# Substitutions in a minibinder against PTS sugar transporter subunit IIA

Target, PTS sugar transporter subunit IIA from the PVC group: MNNPYRKILQPRNIILDLRATDKPGVIAELVDHLVSTGDILPGKRDEVLEAVLNREKRMSTGLQHGVAVPHGKTDAVSDLTAALGRSRQGVDFACMDGRPARIFVLILSPQTMAGPHVEFLAEISRLLTRAEVREGLLAAESAEEILRLFDQAAVR

Starting binder: SFKAAIERGGSAEELERAFREKYKTLSPEQRRLVDRARRILEEDNDASEENRKELYNLLAILLY

The two are predicted to dock like this:
């Protein structure tokens, strides 16, 4: 069973306990994590961060049920790149239902990968509309457990 | 506009109407991407008011 989420989300890209307490801080923490893993070159950090913050200004990426999907299209990355983060206290992300966000998926792609970008964003968002997936992510004790939740949810 | 309808939390009917108008302004490439995303998002959906609103919320995220 080949789950497309495994190509993009790996244990190194998952932050079980985000420390940031506001929207710019969460986005920066996710980007900085990908710098620390080598998925973003240090010299590209500010360009990536600017792309995501500029996208966020156009319309909040805070969904409903405590989920946010900050994202950006930038040639500062060479491939579809993602990080998943969890915040125990929740962060005001101007979510569409007015509730704090606790599950975050940062999605980055070069300009030439609009199709894969849209597909990944749609697929991850679809899975996160399911309460059992969100509840499992919030209860998970490891990055691998989170990835197994996505594996199981993709099958249905 | 569709963005404004999303931001004020319109009914599913209001969101659908606004989305149809937004869709008319999209390039053929943008329409293809939106159509593909919609197909993915609708795979698990039923037609409830809540699910329809969530669909349009997610499509807005892709468009803006």
């Amino acid at each position: 069973m080949n789950n497309p989420y495994r190509k993009i989300l790996q244990p190194r890209n998952i932050i079980l306990d985000l420390r940031a307490t506001d929207k710019p801080g969460v986005i920066a923490e996710l980007v900085d994590h990908l710098v620390s893993t080598g998925d973003i070159l240090p010299g590209k950090r500010d360009e990536v961060l600017e792309a995501v913050l500029n996208r966020e200004k156009r319309m909040s990426t805070g969904l409903q049920h405590g989920v946010a999907v900050p994202h950006g299209k930038t040639d500062a990355v060479s491939d579809l790149t993602a990080a998943l983060g969890r915040s125990r206290q929740g962060v005001d992300f101007a979510c569409m239902d007015g509730r704090p966000a606790r599950i975050f998926v940062l999605i980055l792609s070069p300009q030439t990968m609009a199709g894969p970008h849209v597909e990944f964003l749609a697929e991850i968002s679809r899975l996160l509309t399911r309460a059992e997936v969100r509840e499992g992510l919030l209860a998970a004790e490891s990055a691998e457990e989170i990835l197994r939740l996505f594996d199981q949810a993709a099958v249905r | 506009s569709f963005k404004a309808a999303i931001e004020r939390g319109g009914s599913a009917e209001e969101l659908e109407r606004a989305f149809r108008e937004k869709y008319k302004t999209l390039s053929p490439e943008q329409r293809r991407l939106v159509d593909r995303a919609r197909r993915i998002l609708e795979e698990d959906n039923d037609a409830s008011e809540e699910n329809r609103k969530e669909l349009y919320n997610l499509l807005a995220i892709l468009l803006y």

All structures and outcomes here were computed, and none was measured in a laboratory.

1. With Leu41 to Asn and Leu62 to Ala, predicted engagement of the target waned sharply. Leu41 had packed against target Ala122 and Arg126, and Leu62 against target Val118 and Leu121. The binder adopted a different pose, with Asn41 making no lasting contact and Ala62 lying against target Leu63 and Met96. Losing either leucine's hydrophobic bulk could have been responsible.

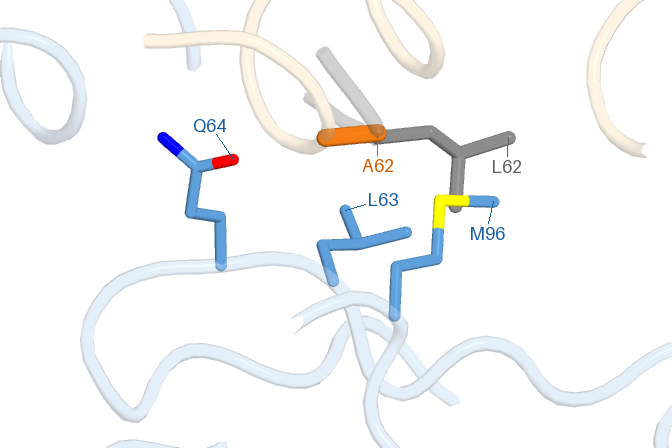
Leu62 to Ala near target Leu63, Gln64 and Met96, with the old binder laid onto the new pose (old side chain gray, new orange, target blue). Dashes in these pictures mark polar contacts in a single prediction; the discussion ignores those that don't recur across predictions.

2. The variant carrying Ala37 to Ile and Tyr64 to Phe was predicted to bind far less tightly than the parent, still the starting binder. Ala37 had grazed target Val118 and Ala122, while Tyr64 had packed on target Met59 and made backbone hydrogen bonds to target Arg55 and Arg58. No reliable pose emerged, so crowding at 37 and loss of the hydroxyl at 64 remained only possible causes.

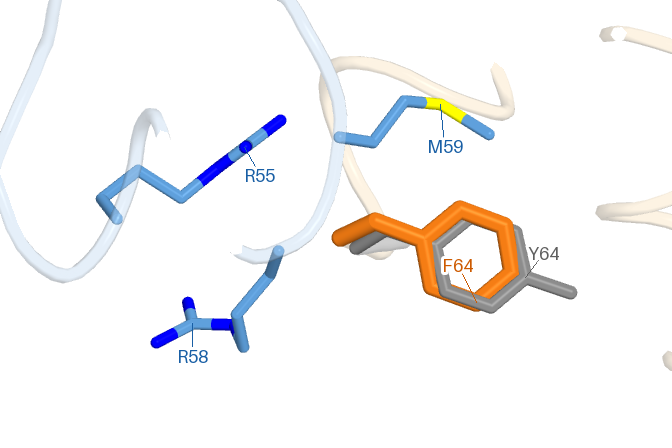
Tyr64 to Phe, laid onto the parent's pose, near target Arg55, Arg58 and Met59.

3. Lys3 to Arg with Glu43 to Ile was a large predicted loss for binding. Arg3 preserved the hydrogen bond to the target's Arg58 backbone and the packing on its Met59. Ile43 lost the glutamate's glancing contact with target Arg126 and Arg156, and binder Asp44 lost its salt bridge to that Arg126. These shifts did not single out either substitution.

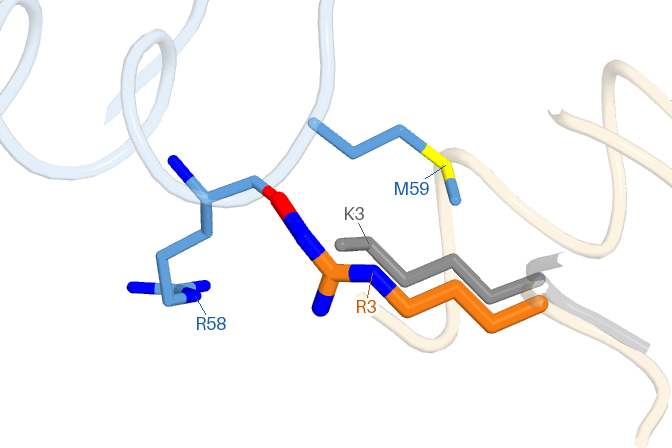
Lys3 to Arg beside target Arg58 and Met59.

4. After Lys3 to Phe and Leu33 to Val, modelled engagement fell steeply. Phe3, which has no side-chain hydrogen bond donor, held neither target Arg58 nor Met59. The shorter Val33, in the third helix, still reached target Val118 but no longer Ala114. Either loss may have mattered.

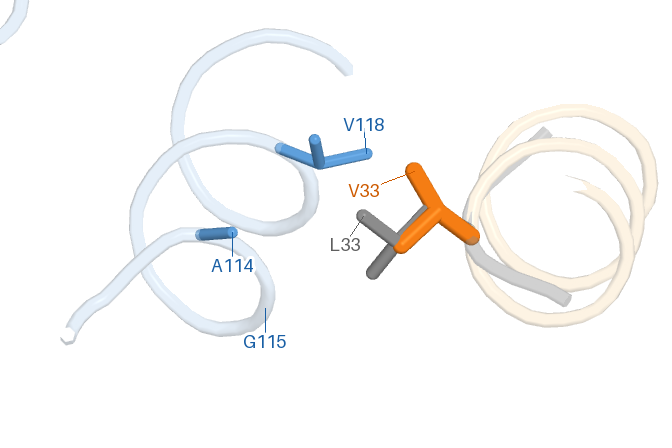
Leu33 to Val near target Ala114, Gly115 and Val118.

5. The Leu33 to Ile and Leu62 to Gly variant was expected to bind much more weakly than the parent. Both leucines had packed on target Val118, and the variant could not be placed with confidence. Glycine removes the side chain and destabilizes helices, a plausible cause, although Ile33 may have contributed.

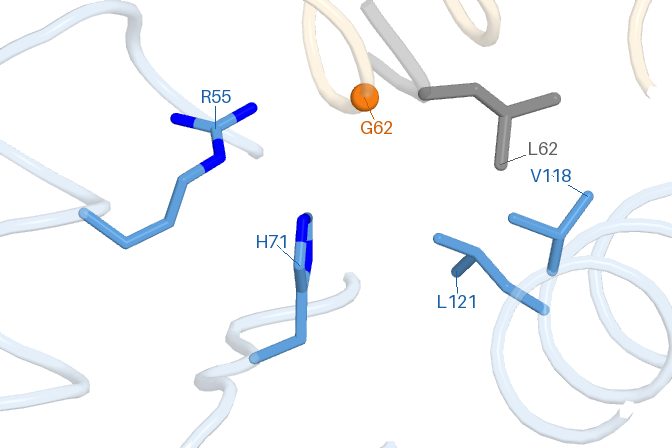
Leu62 to Gly, laid onto the parent's pose, near target Arg55, His71, Val118 and Leu121.

6. Glu43 to Ile together with Ile61 to Val was a predicted gain, and this variant became the parent. Ile43 packed against target Arg126, which the glutamate had only brushed. Val61, in the last helix, kept the backbone hydrogen bond to target Arg55 and the packing on target Thr61, while its contact with target Leu63 and Met96 lessened. The smaller side chain may have seated better, but this pair did not separate the two effects.

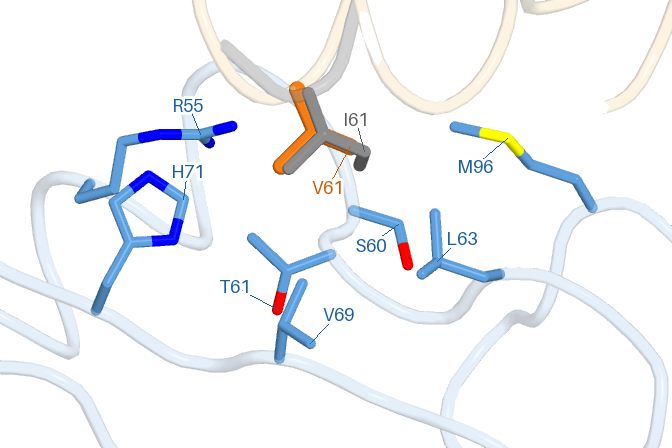
Ile61 to Val among target Arg55, Thr61, Leu63 and Met96.

7. With Leu15 to Met, predicted engagement persisted essentially unchanged, and the parent was kept. Neither side chain at this site in the second helix made steady contact with the target.

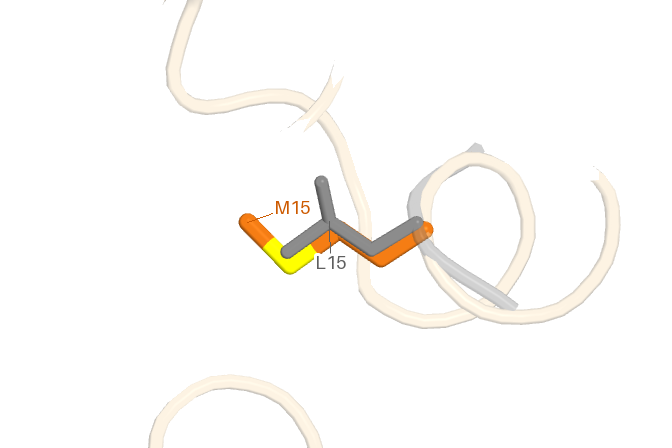
Leu15 to Met, with no target residue close enough to draw.

8. The Ile43 to Ala and Arg52 to Lys variant was predicted to bind about as tightly as the parent and was not adopted. Ala43 gave up the packing on target Arg126, and position 52 had no stable contact before or after. Ile43 therefore looked dispensable, pointing to Val61 or the removal of Glu43 as the source of the earlier gain.

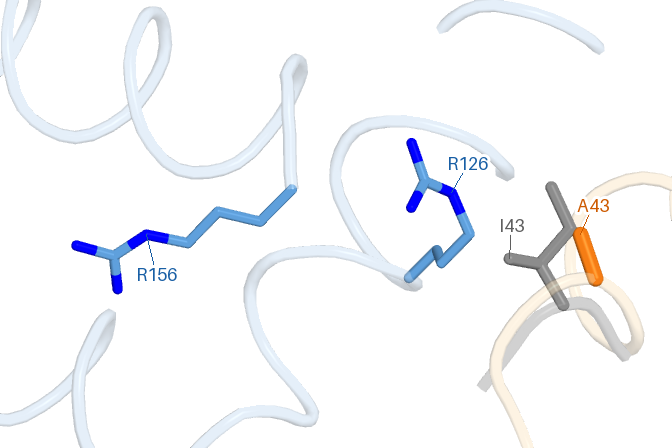
Ile43 to Ala near target Arg126 and Arg156.

9. Val34 to Met was a non-event for predicted binding, so the parent stood. Neither residue engaged the target from this site in the third helix. Binder Leu62 picked up target Ala122, without evident benefit.

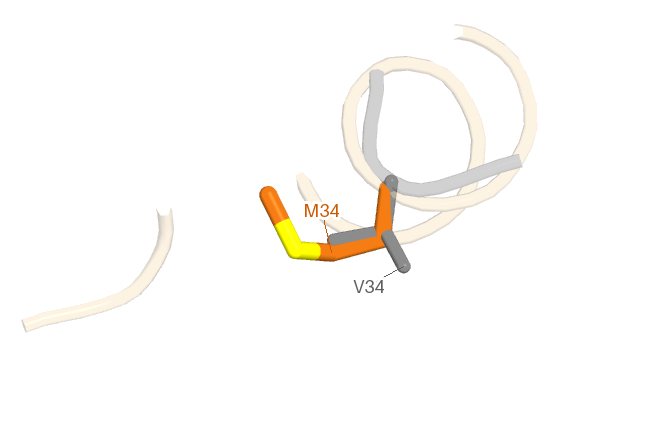
Val34 to Met, with no target residue near enough to show.

10. With Leu33 to Ser and Ile43 to Trp, computed engagement dropped greatly. The small, polar Ser33 touched target Val118 in place of Ala114. Trp43 only skimmed target Arg126 and Arg156, and binder Asp44 stopped packing on that Arg126. Lost hydrophobic surface at 33 or excess bulk at 43 could each explain the result.

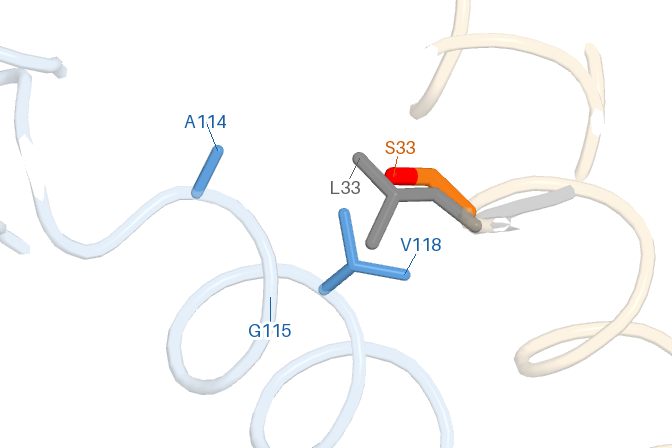
Leu33 to Ser near target Ala114, Gly115 and Val118.

11. The Ile6 to Met variant was predicted to bind less tightly than the parent. From the first helix, Ile6 had packed on target Met59 and Met96, whereas Met6 kept only Met59. Binder Asn57 also lost its hydrogen bond to target Gln64. The branched, less flexible isoleucine probably fitted this spot better.

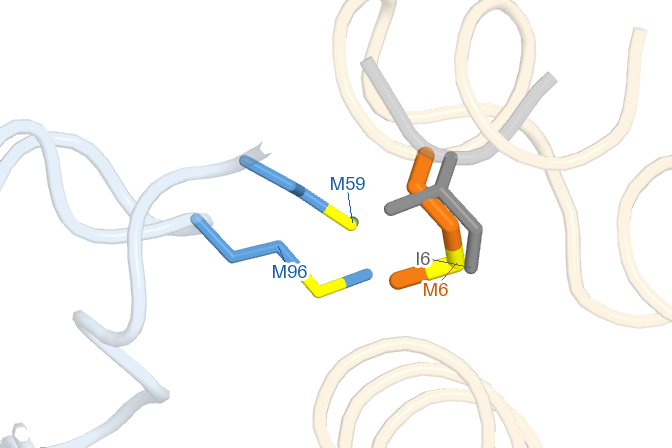
Ile6 to Met beside target Met59 and Met96.

12. Arg36 to Phe with Leu62 to Lys was a heavy loss for modelled binding, and no dependable pose was found. Phenylalanine could not replace the salt bridge from Arg36 to target Glu119, and lysine put a charge where leucine had met hydrophobic target Val118 and Leu121. Either mismatch might have sufficed.

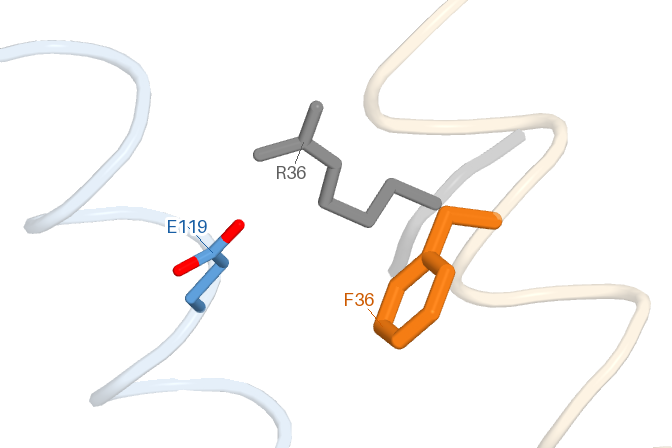
Arg36 to Phe, laid onto the parent's pose, near target Glu119.

13. After Ile40 to Met and Leu58 to Ile, predicted engagement held about level, and the parent was retained. Met40 still packed on target Glu119, Ala122 and Glu123, and Ile58 on target Leu63 and Ser125. Both sites seemed to accept a similar hydrophobic residue, even though binder Ile43 and Asp44 stopped packing on target Arg126.

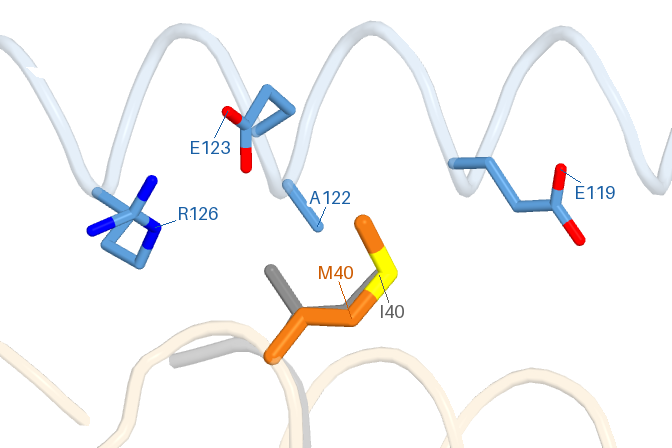
Ile40 to Met near target Glu119, Ala122, Glu123 and Arg126.

14. The Leu58 to Ala variant was predicted to bind more tightly than the parent and replaced it. Leu58 had packed on target Leu63 and Ser125, which Ala58 hardly reached. Binder Ile6 left target Met59, but binder Val61 gained packing on target Leu121. A small, helix-favoring residue may have let the last helix settle more snugly, which the equally bulky isoleucine would not have allowed.

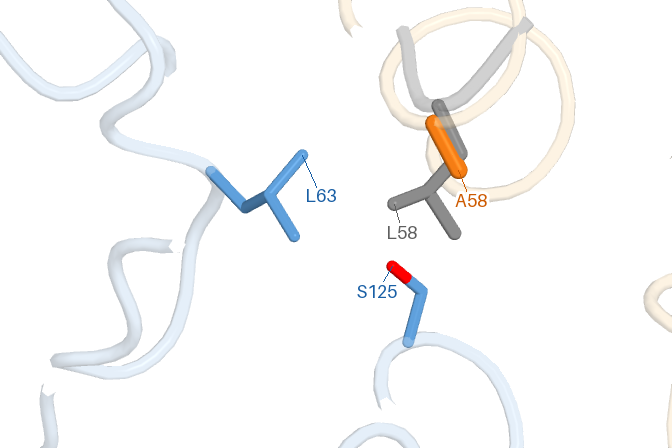
Leu58 to Ala beside target Leu63 and Ser125.

15. Val61 to Ile, restoring the original residue, was a large predicted loss. Val61 had packed on target Thr61, Leu63 and Leu121, with backbone hydrogen bonds to target Arg55 and His71. Ile61 kept Arg55 and Leu63 and reached target Val69, but lost the others. Binder Asp44 also lost its salt bridge to target Arg126. This single substitution showed that valine mattered in this parent, probably because one extra carbon displaced the helix.

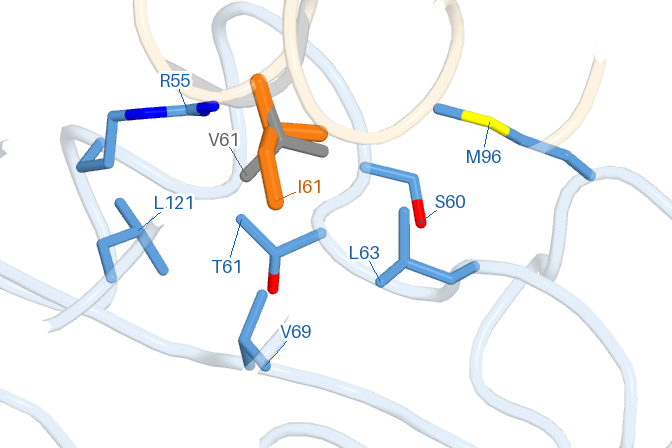
Val61 to Ile among target Arg55, Thr61, Leu63, Val69 and Leu121.

16. With Glu13 to Asp and Leu62 to Ala, predicted engagement waned markedly. Position 13 made no steady target contact in either form. Ala62 lost target Val118 and scarcely reached target Leu121, from which binder Val61 also withdrew. The missing leucine was the likelier cause, though it was not tested alone.

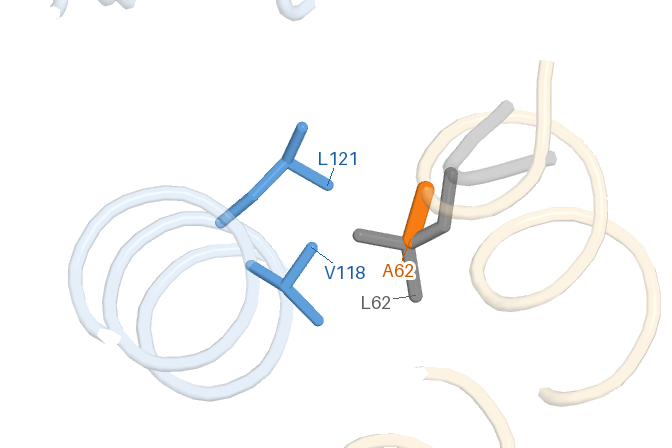
Leu62 to Ala near target Val118 and Leu121.

17. The Ile6 to Met and Leu62 to Lys variant was expected to bind far less tightly than the parent, and its pose was uncertain. Ile6 had rested on target Met96, and Leu62 on target Val118 and Leu121. Met6 alone had cost less in an earlier parent, suggesting that a charge on the hydrophobic patch added to the damage.

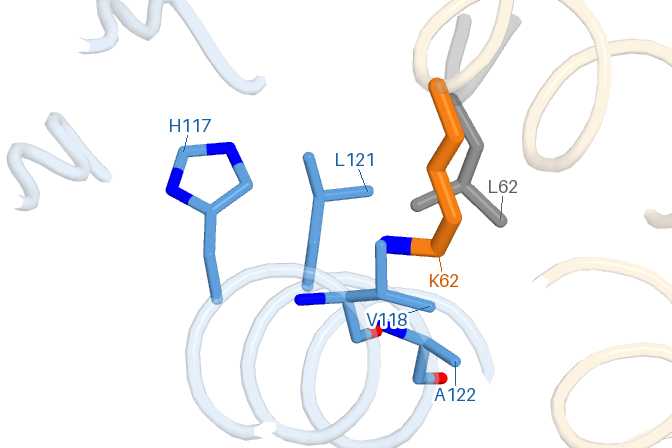
Leu62 to Lys, laid onto the parent's pose, near target His117, Val118, Leu121 and Ala122.

The best design was variant 14, carrying Glu43 to Ile, Leu58 to Ala and Ile61 to Val. It had a confidently modelled interface and was predicted to bind far better than the starting binder.

Final binder: SFKAAIERGGSAEELERAFREKYKTLSPEQRRLVDRARRILEIDNDASEENRKELYNALAVLLY

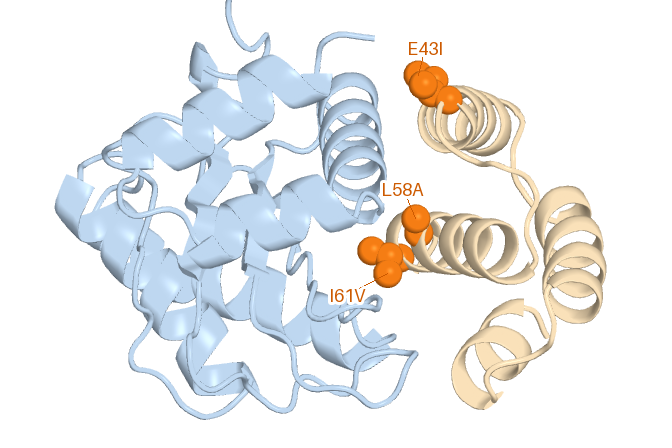
The final complex, with the target pale blue, the binder pale orange and the side chains that differ from the start as orange spheres.

For this target, the predictions favor a closely fitted last helix on the binder: small Ala58, Val61 in preference to isoleucine, and Leu62 against target Val118 and Leu121. They also favor Ile6 on target Met96. Binder position 40 appears to accept isoleucine or methionine, and position 43 isoleucine or alanine.

The best design also keeps hydrophobic Leu33 and Leu41 against the target helix running from Ala114 to Arg126. Around them, binder Arg36 and Asp44 form salt bridges with target Glu119 and Arg126, while binder Lys3 and Tyr64 meet target Arg58 and Met59. Binder Glu50, Glu54 and Asn57 supply hydrogen bonds to target Gln64 and His65. These residues were changed only in pairs or not at all, so their individual importance is less certain.

The predictions argue against added bulk at binder position 61, methionine at 6, and small or charged residues at 62, although the last were always tested with a second substitution. Conservative changes away from the interface offered no predicted benefit.